Antibody Fv variants against a DUF4142 domain-containing protein from Bacteroidota

Target sequence: MKKVSIVFLFFAGTTVFQACNDSSTTQDTATTSTDSTKMAPATTDTGMANNNMASTAPVSKESSEFVMKAASGGMMEVELGQMAQQKAKSQRVKDFASMLVTDHTNANNELKSLATANNVSVPTTMMTDHQKHVDMMKNKTGTDFDKAYISMMVADHKEDIEQYKKEANATSNDAFKGFAAKALPVLQKHMDSAQAIHNGKM

Starting Fv, each chain numbered sequentially: VH: QVQLQQPGAELVKPGASVKLSCKASGYTYFNIPINWVKQRPGQGLEWIGNVLLLIGLPNYNEKFKNKATLTVDTSSSTAYMQLSSLTSDDSAFYYCVREYQGIFDYWGQGTLVTVSA VL: EIVMTQAAPSVPVTPGESVSISCRSSKSLETEFYGVLLNWFLQRPGQSPQLLIYRASNRHSGVPDRFSGSGSETAFTLRTSRVEAEDVGVYYCMQEESNIVTFGSGTKLELK

Predicted starting complex, target first:
Amino acid sequence: MKKVSIVFLFFAGTTVFQACNDSSTTQDTATTSTDSTKMAPATTDTGMANNNMASTAPVSKESSEFVMKAASGGMMEVELGQMAQQKAKSQRVKDFASMLVTDHTNANNELKSLATANNVSVPTTMMTDHQKHVDMMKNKTGTDFDKAYISMMVADHKEDIEQYKKEANATSNDAFKGFAAKALPVLQKHMDSAQAIHNGKM
Amino acid sequence: QVQLQQPGAELVKPGASVKLSCKASGYTYFNIPINWVKQRPGQGLEWIGNVLLLIGLPNYNEKFKNKATLTVDTSSSTAYMQLSSLTSDDSAFYYCVREYQGIFDYWGQGTLVTVSA
Amino acid sequence: EIVMTQAAPSVPVTPGESVSISCRSSKSLETEFYGVLLNWFLQRPGQSPQLLIYRASNRHSGVPDRFSGSGSETAFTLRTSRVEAEDVGVYYCMQEESNIVTFGSGTKLELK
Repeated sequence: MKKVSIVFLFFAGTTVFQACNDSSTTQDTATTSTDSTKMAPATTDTGMANNNMASTAPVSKESSEFVMKAASGGMMEVELGQMAQQKAKSQRVKDFASMLVTDHTNANNELKSLATANNVSVPTTMMTDHQKHVDMMKNKTGTDFDKAYISMMVADHKEDIEQYKKEANATSNDAFKGFAAKALPVLQKHMDSAQAIHNGKM
Repeated sequence: QVQLQQPGAELVKPGASVKLSCKASGYTYFNIPINWVKQRPGQGLEWIGNVLLLIGLPNYNEKFKNKATLTVDTSSSTAYMQLSSLTSDDSAFYYCVREYQGIFDYWGQGTLVTVSA
Repeated sequence: EIVMTQAAPSVPVTPGESVSISCRSSKSLETEFYGVLLNWFLQRPGQSPQLLIYRASNRHSGVPDRFSGSGSETAFTLRTSRVEAEDVGVYYCMQEESNIVTFGSGTKLELK
């Protein structure tokens, strides 16, 4: 699950854009003014070559919002999982939490690499809603912690799956669409595991 | 489309308890906080606390932690606030409000609680 | 706890006049990526509060464009141009940090 080699596939795309500096350096050849988010340079995600400009599209507002939400949610999942590794009473809950820490740490690192490669800022702090979830769990202990953590993981992963499906089906064709599509099976695995624990099928 | 339905008024006696409801409808699948806000007639707004609608985790303003109890019924998408040991200082409008990403975007109409002998 | 101060408890206005309402926080409300976490509400007589401005400067859906918000860090302003009768009511600022919410004391906009 932790295979780093998958992350390196995304680095291959960046070497193709060595020419993005083209004549646009005459400042405003206007072409560079969109350089931070531009369509022009991104055609060369070569593994996904297609017959239209979609593979080189600049990062959409929708995808930028996805990145902020996904980064924030990933930080929350890692922090909650680490809390559960320490506080959970059930070993099954601790094992589940360990899986979430591993999987979301890997996804967070991949997202950060993709955002960096596409000049999209990644938050270093959680959104208010995600931080609130973390803070509210700090007050729970024992069996009450286990119940609340598992219920929260079911609810939050259902929300994440909906948001990742939306990005995976977005009309823009950029690296974040592929990231979302690849993450969906992992999120589904997490939700299925959380649901099974919730139902008492430990 | 989001709506928060609250009963209009509750008349209660000093020393009693009252349980106020806030039914969410038009709501999509998110585990968001429902906040509760107190307003005495002619006065300002005072935050009581919040509760996560889908799982029932509460958080309280310290001032209200011994006065209010926040719960949910997830099957009916209804948040509840119980106020205990009522006094005349508890006579107020009580609003529920949805919070999304730090934004209080949809407010209930409020319930006027009147504590009268 | 962050204290929210609205220094003017009321502001008398003539219809058509422009007016500004101030709010100050005891601590910066800036965030690195999620904006300035400051909200403005209007409570008209006999009604519940309604959101006007979120994240200091963004109009909520359906809010007339004569309303605007500005400010940063600790000092914030709600402005309404050409005041109308429906703008009468009490204006509150609000912030949230660490799952603790505080409101300003309110500023009542009254017709002269």

All structures and binding changes come from computational modelling, not from measurement.

1. Heavy N to H at position 31 and L to F at 52 accompany light V to Y at 101. Heavy N31 contacts target H133 and A155, heavy L52 packs against target H133 and M136, and light V101 has no steady partner. Set against the starting design, the first incumbent, this variant is a weaker predicted binder. It has no reliable pose, so contacts cannot explain the loss.

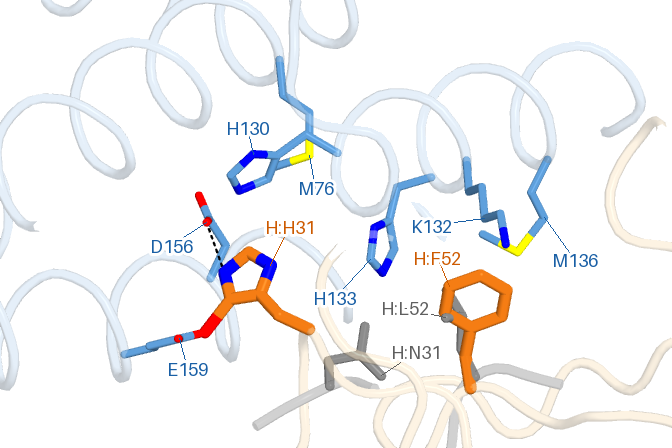
Heavy N to H at 31 and L to F at 52 near target H133 and M136, with old side chains gray, new ones orange and target residues blue. Each close-up shows one of several predicted models, with close polar atoms joined by dashes; the text goes by what most predictions agree on, which may be fewer bonds.

2. The heavy replacements are Y to R at position 29, E to Y at 99 and Y to N at 100. Y29 rests on target K158, E99 pairs with target K132, and Y100 grazes target K69 and D129. The variant's predicted affinity is far lower than the incumbent's. No dependable pose emerges, but removing a salt bridge and placing arginine beside lysine are plausible costs.

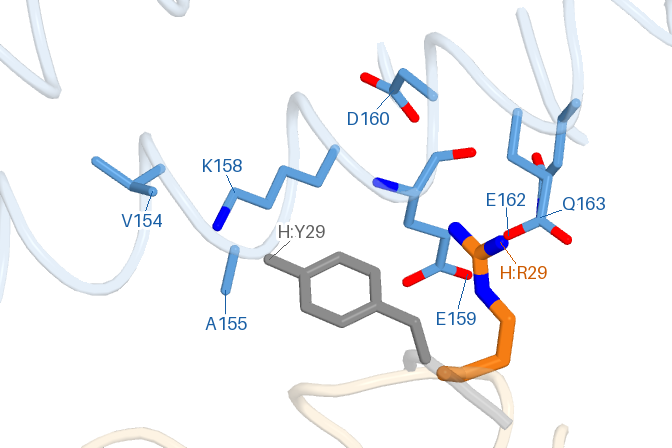
Heavy Y to R at 29, overlaid on the earlier pose near target K158 and E159.

3. Heavy Q to K at position 101 joins light E to D at 32 and F to Y at 33. The old residues contact target M127 and D129, T124, and V122 and P123, respectively. Relative to the incumbent, these replacements make a far better predicted binder, and all are kept. In a shifted pose, light D32 hydrogen-bonds to target T128, light Y33 retains target P123, and heavy K101 only skims its old partners. Heavy E99 no longer lies close to target D129, which may relieve repulsion.

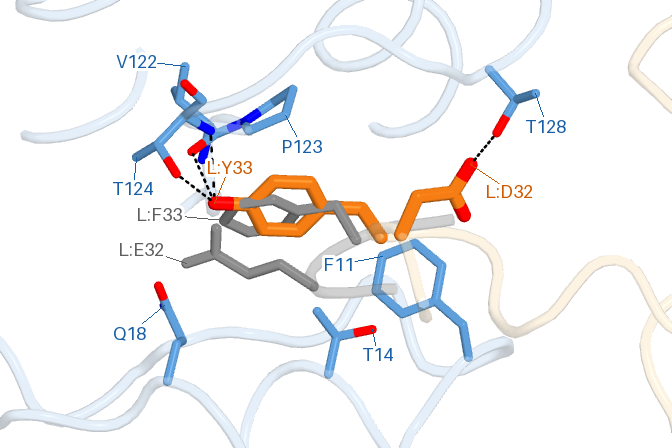
Light E to D at 32 and F to Y at 33 near target P123, T124 and T128, with the old binder overlaid on the new pose.

4. The heavy chain takes N to H at position 31, L to F at 52 and G to D at 56. N31 contacts target H133 and A155, L52 meets target H133 and M136, and G56 has no steady partner. Next to the incumbent, the variant is predicted to bind far worse. Its placement is uncertain and the cause unresolved.

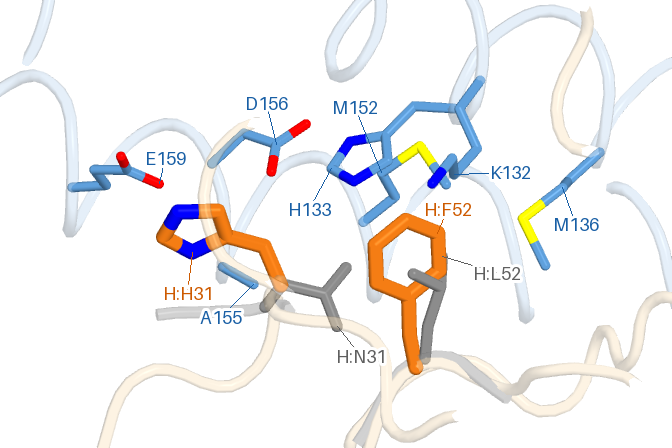
Heavy N to H at 31 and L to F at 52, overlaid on the earlier pose near target H133, M136 and A155.

5. Heavy L to P at position 52 and L to I at 57 accompany light Y to E at 34. Both leucines pack against target M136, and the tyrosine against target M68 and M127. Set against the incumbent, this is a much weaker predicted binder, with no reliable pose. Glutamate probably suits the methionines poorly, and proline may distort CDR-H2.

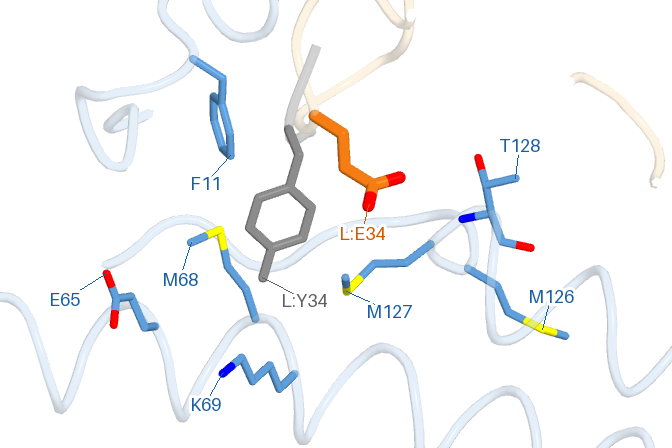
Light Y to E at 34, overlaid on the earlier pose near target M68 and M127.

6. The heavy replacements are P to L at position 33, L to F at 52, G to D at 56 and P to T at 58. P33 touches target K132, L52 meets target H133 and M136, G56 has no steady partner, and P58 grazes target M136. Predicted affinity is higher than the incumbent's, and all four carry forward. L33 now joins F52 against target M136, while heavy N31 gains a hydrogen bond to target D156. Nonpolar packing around the methionine may help. Since F52 and D56 also appear in variant 4, their value seems to depend on the surrounding residues.

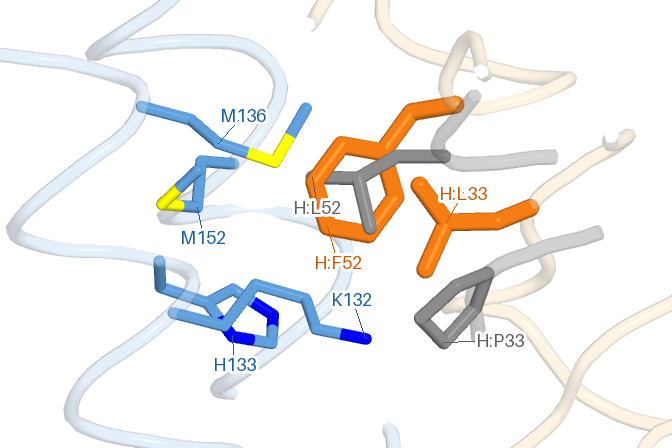
Heavy P to L at 33 and L to F at 52 near target K132, H133 and M136.

7. Heavy G to D at position 102 and I to V at 103 join light E to V at 96. Only light E96 has a steady contact, a salt bridge to target K132. Relative to the incumbent, the replacements make a poorer predicted binder. Heavy D102 takes up a bridge to that lysine, but the pose shifts, separating heavy L33 from target M136 and heavy N31 from target D156. The relocated charge apparently fails to compensate.

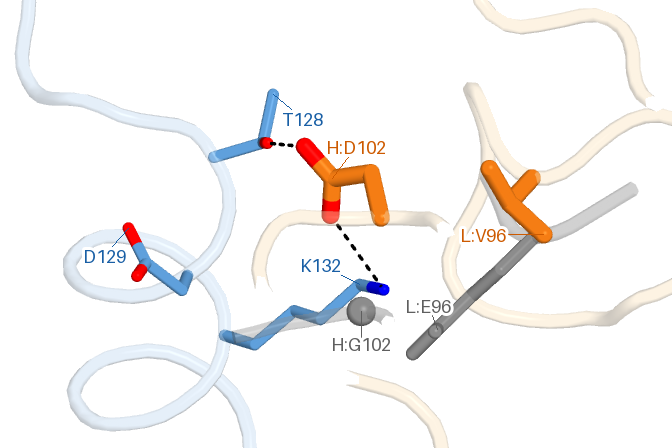
Heavy G to D at 102 and light E to V at 96 near target T128 and K132.

8. Heavy L to H at position 33, L to F at 57 and T to S at 58 accompany light E to D at 96. All three heavy residues touch target M136, T58 only lightly, and light E96 pairs with target K132. Next to the incumbent, modelled binding is far worse, with no dependable pose. Histidine may be too polar at heavy 33, and aspartate too short at light 96.

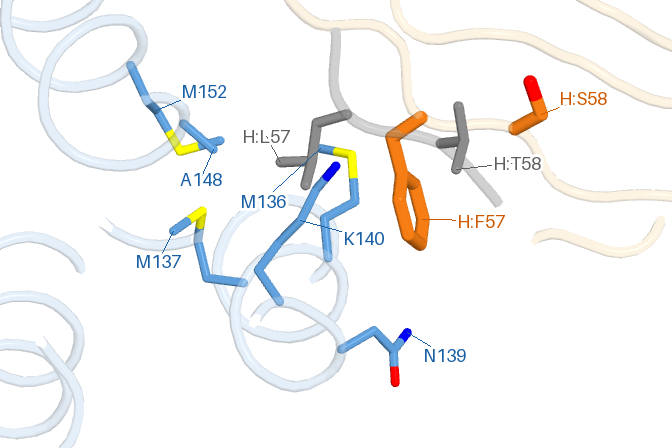
Heavy L to F at 57 and T to S at 58 near target M136, M137 and K140.

9. The heavy chain takes N to H at position 31, L to G at 57 and I to V at 103. N31 hydrogen-bonds to target D156 and E159, L57 covers target M136, M137, K140 and A148, and I103 has no steady partner. Set against the incumbent, the variant is a far weaker predicted binder. H31 instead meets target D129 and H133, and G57 scarcely reaches target M136. Losing a side chain from this broad patch is a likely cost.

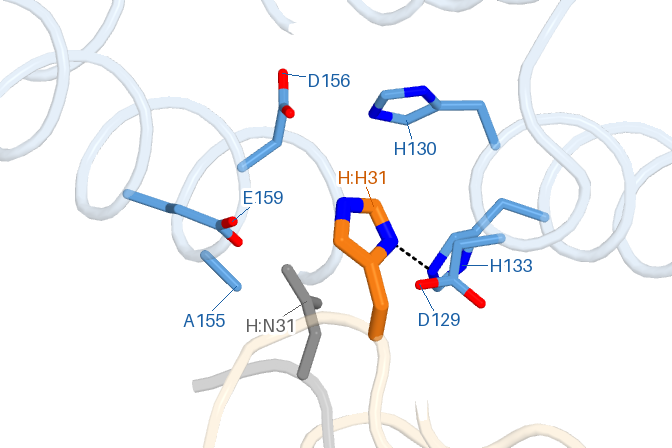
Heavy N to H at 31 near target D129, H133, D156 and E159.

10. The light replacements are Y to H at position 33, L to S at 37 and E to W at 96. Y33 rests on target E65 and M68, L37 grazes target T128, and E96 pairs with target K132. Predicted affinity is lower than the incumbent's. H33 moves to target P123, and W96 packs against target T128 and forms a backbone hydrogen bond with target K132. That lysine loses its bridges to both light 96 and heavy E99, which probably outweighs the new contacts.

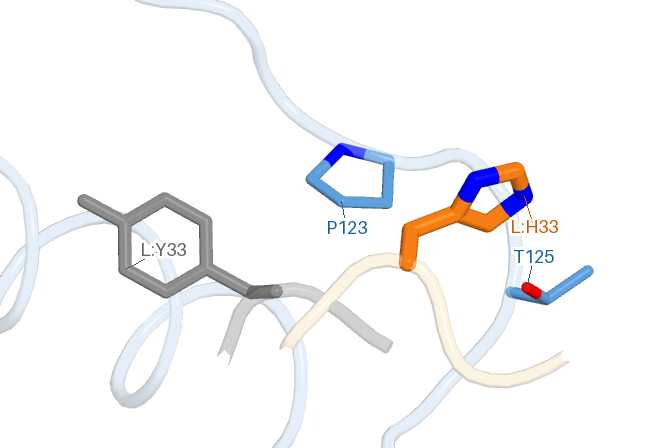
Light Y to H at 33 near target P123 and T125, with the old binder overlaid on the new pose.

11. The heavy chain takes F to T at position 30, N to H at 31 and L to Q at 57. F30 contacts target A155, K158 and E159, N31 bonds to target D156 and E159, and L57 covers the patch around target M136. Relative to the incumbent, these replacements make a better predicted binder and are retained. T30 makes little contact, while H31 packs against target H133 and A155 and keeps the D156 bond. Q57 lies along target M136, N139 and K140, and heavy F52 and L54 gain target M152. Glutamine may suit this partly polar edge, and the smaller T30 may accommodate H31, previously seen only in weaker variants beside F30.

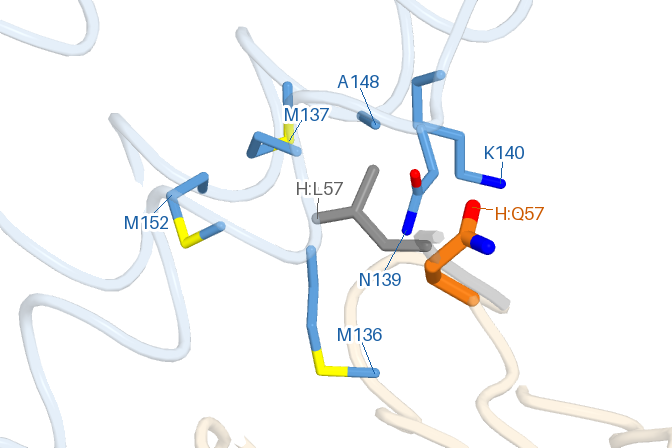
Heavy L to Q at 57 near target M136, N139 and K140.

12. Heavy L to V at position 54 and Y to K at 100 accompany light Y to N at 54. Heavy L54 packs against target S151, M152 and A155, heavy Y100 hydrogen-bonds to target E159, and light Y54 has no steady partner. Next to the incumbent, the variant is expected to bind worse. Heavy K100 finds no lasting contact, and heavy V54 only brushes the leucine's partners, suggesting that valine is too short.

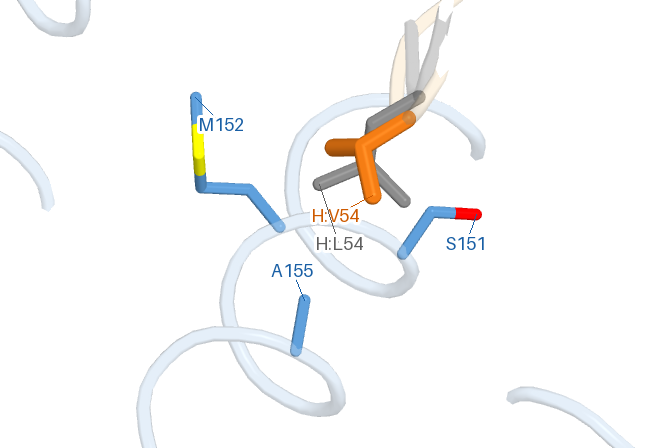
Heavy L to V at 54 near target S151, M152 and A155.

13. Heavy D to Y at position 105 joins light Y to L at 34 and L to R at 37. Heavy D105 has no steady partner, light Y34 meets target K69 and M127, and light L37 grazes target T128. Set against the incumbent, this is a much weaker predicted binder. Light L34 keeps only target M127, and light R37 bridges to target D129 but sits near target K132. Repulsion there may contribute to the shift that pulls heavy L33 off the target.

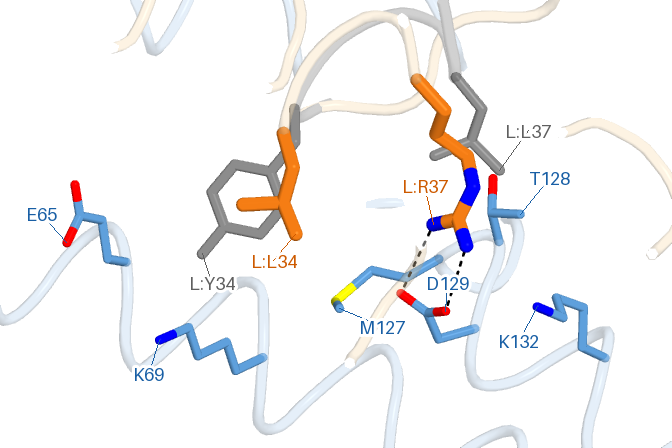
Light Y to L at 34 and L to R at 37 near target M127, D129 and K132.

14. Heavy H to N at position 31 and F to M at 52 accompany light S to Q at 61. Heavy H31 contacts target H133, A155 and D156, heavy F52 meets target H133, M136 and M152, and light S61 has no steady partner. Predicted affinity is far lower than the incumbent's. Heavy M52 keeps the same partners, but heavy N31 bonds only to target E159, and heavy L54 and I55 lose contacts. In this background, the two rings may brace the neighbouring packing.

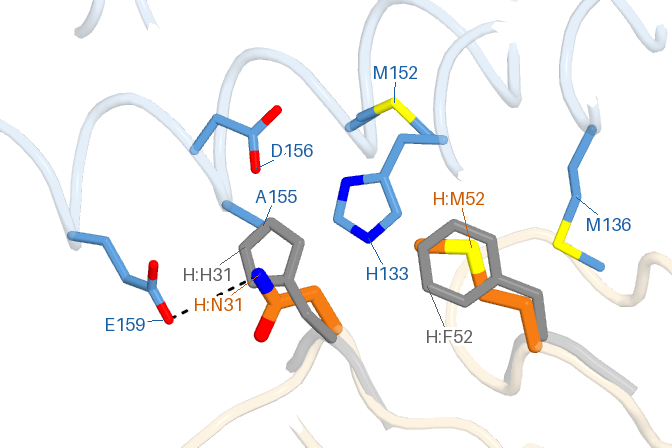
Heavy H to N at 31 and F to M at 52 near target H133, M136, D156 and E159.

15. Heavy F to R at position 52 and T to M at 58 join light Y to V at 34. Heavy F52 sits among target H133, M136 and M152, heavy T58 skims target M136, and light Y34 meets target K69 and M127. Relative to the incumbent, the replacements make a far poorer predicted binder. No reliable pose results, though burying arginine between methionines is probably costly.

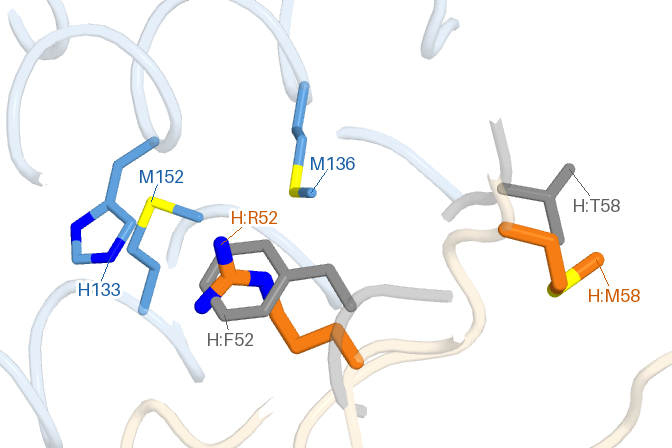
Heavy F to R at 52 and T to M at 58 near target H133, M136 and M152.

16. Heavy T to N at position 28, L to K at 33 and I to V at 103 accompany light E to V at 96. Heavy T28 and I103 have no steady partners, heavy L33 touches target K132 and M136, and light E96 pairs with target K132. Next to the incumbent, modelled binding is far worse, and placement is uncertain. Adding a positive charge beside the target lysine while removing a negative one is a plausible cause.

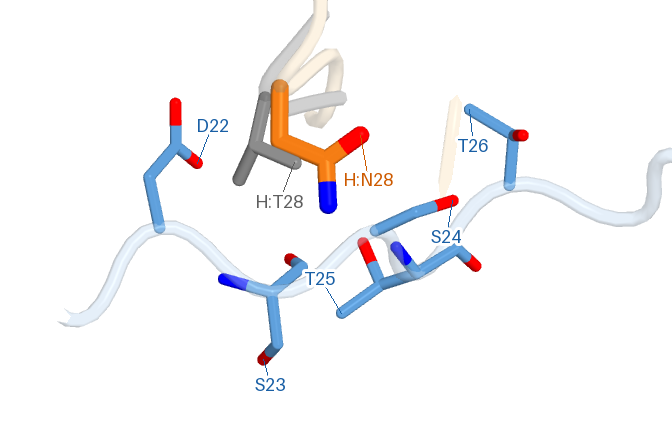
Heavy T to N at 28, overlaid on the earlier pose near target D22 to T26.

17. The heavy replacements are D to T at position 56, Y to L at 100 and K to R at 101. D56 forms a backbone hydrogen bond with target K140, Y100 bonds to target E159, and K101 contacts target D129 and bridges to E159. Set against the incumbent, the variant is a roughly equivalent predicted binder and is not adopted. R101 preserves the lysine's contacts, while both hydrogen bonds disappear, suggesting that they are dispensable here.

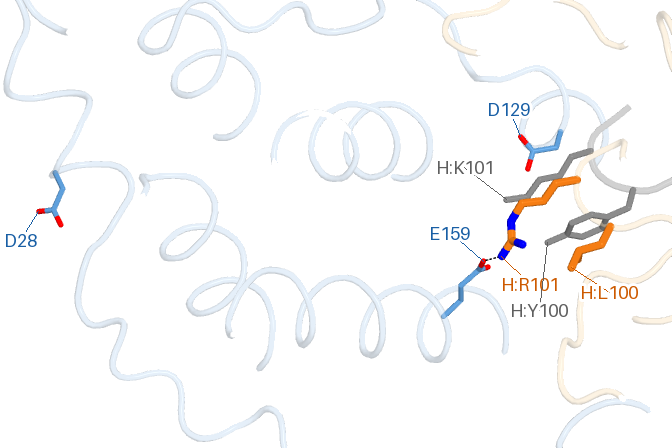
Heavy K to R at 101 and Y to L at 100 near target D129 and E159.

The best design is variant 11, which includes the replacements from variants 3 and 6 and is predicted to bind far better than the starting Fv: VH: QVQLQQPGAELVKPGASVKLSCKASGYTYTHILINWVKQRPGQGLEWIGNVFLLIDQTNYNEKFKNKATLTVDTSSSTAYMQLSSLTSDDSAFYYCVREYKGIFDYWGQGTLVTVSA VL: EIVMTQAAPSVPVTPGESVSISCRSSKSLETDYYGVLLNWFLQRPGQSPQLLIYRASNRHSGVPDRFSGSGSETAFTLRTSRVEAEDVGVYYCMQEESNIVTFGSGTKLELK

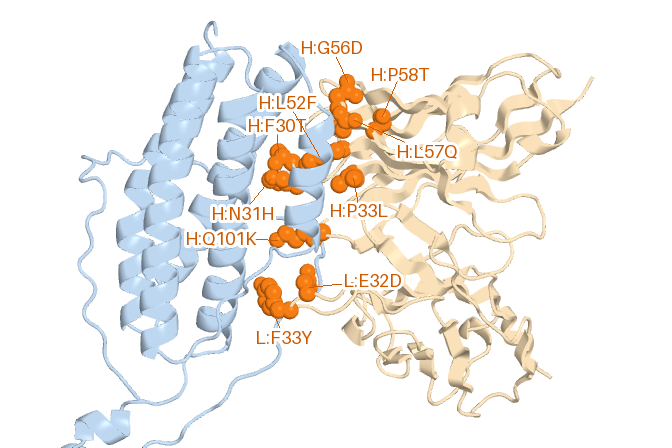
The final complex, with the target pale blue, the binder pale orange and side chains that differ from the start as orange spheres.

No replacement is tested alone, so individual preferences are inferences. The predictions favor nonpolar coverage of the helical surface around target M136 and M152, with leucine at heavy 33 and 54, phenylalanine at 52 and isoleucine at 55. At its edges they favor glutamine at heavy 57 and, alongside threonine at 30, histidine at 31. Target K132 appears to want glutamates at heavy 99 and light 96, and target E159 a lysine or arginine at heavy 101. In the light chain, aspartate at 32 bonds to target T128, and tyrosines at 33 and 34 cover target M68, K69 and M127.

The predictions disfavor positive charge near target K132, loss of its acidic partners, charged residues against the methionines, and shorter side chains at heavy 54 and 57 or light 34. They favor choosing heavy 31 and 52 together with their neighbours, since the same replacements there occur in both stronger and weaker predicted binders.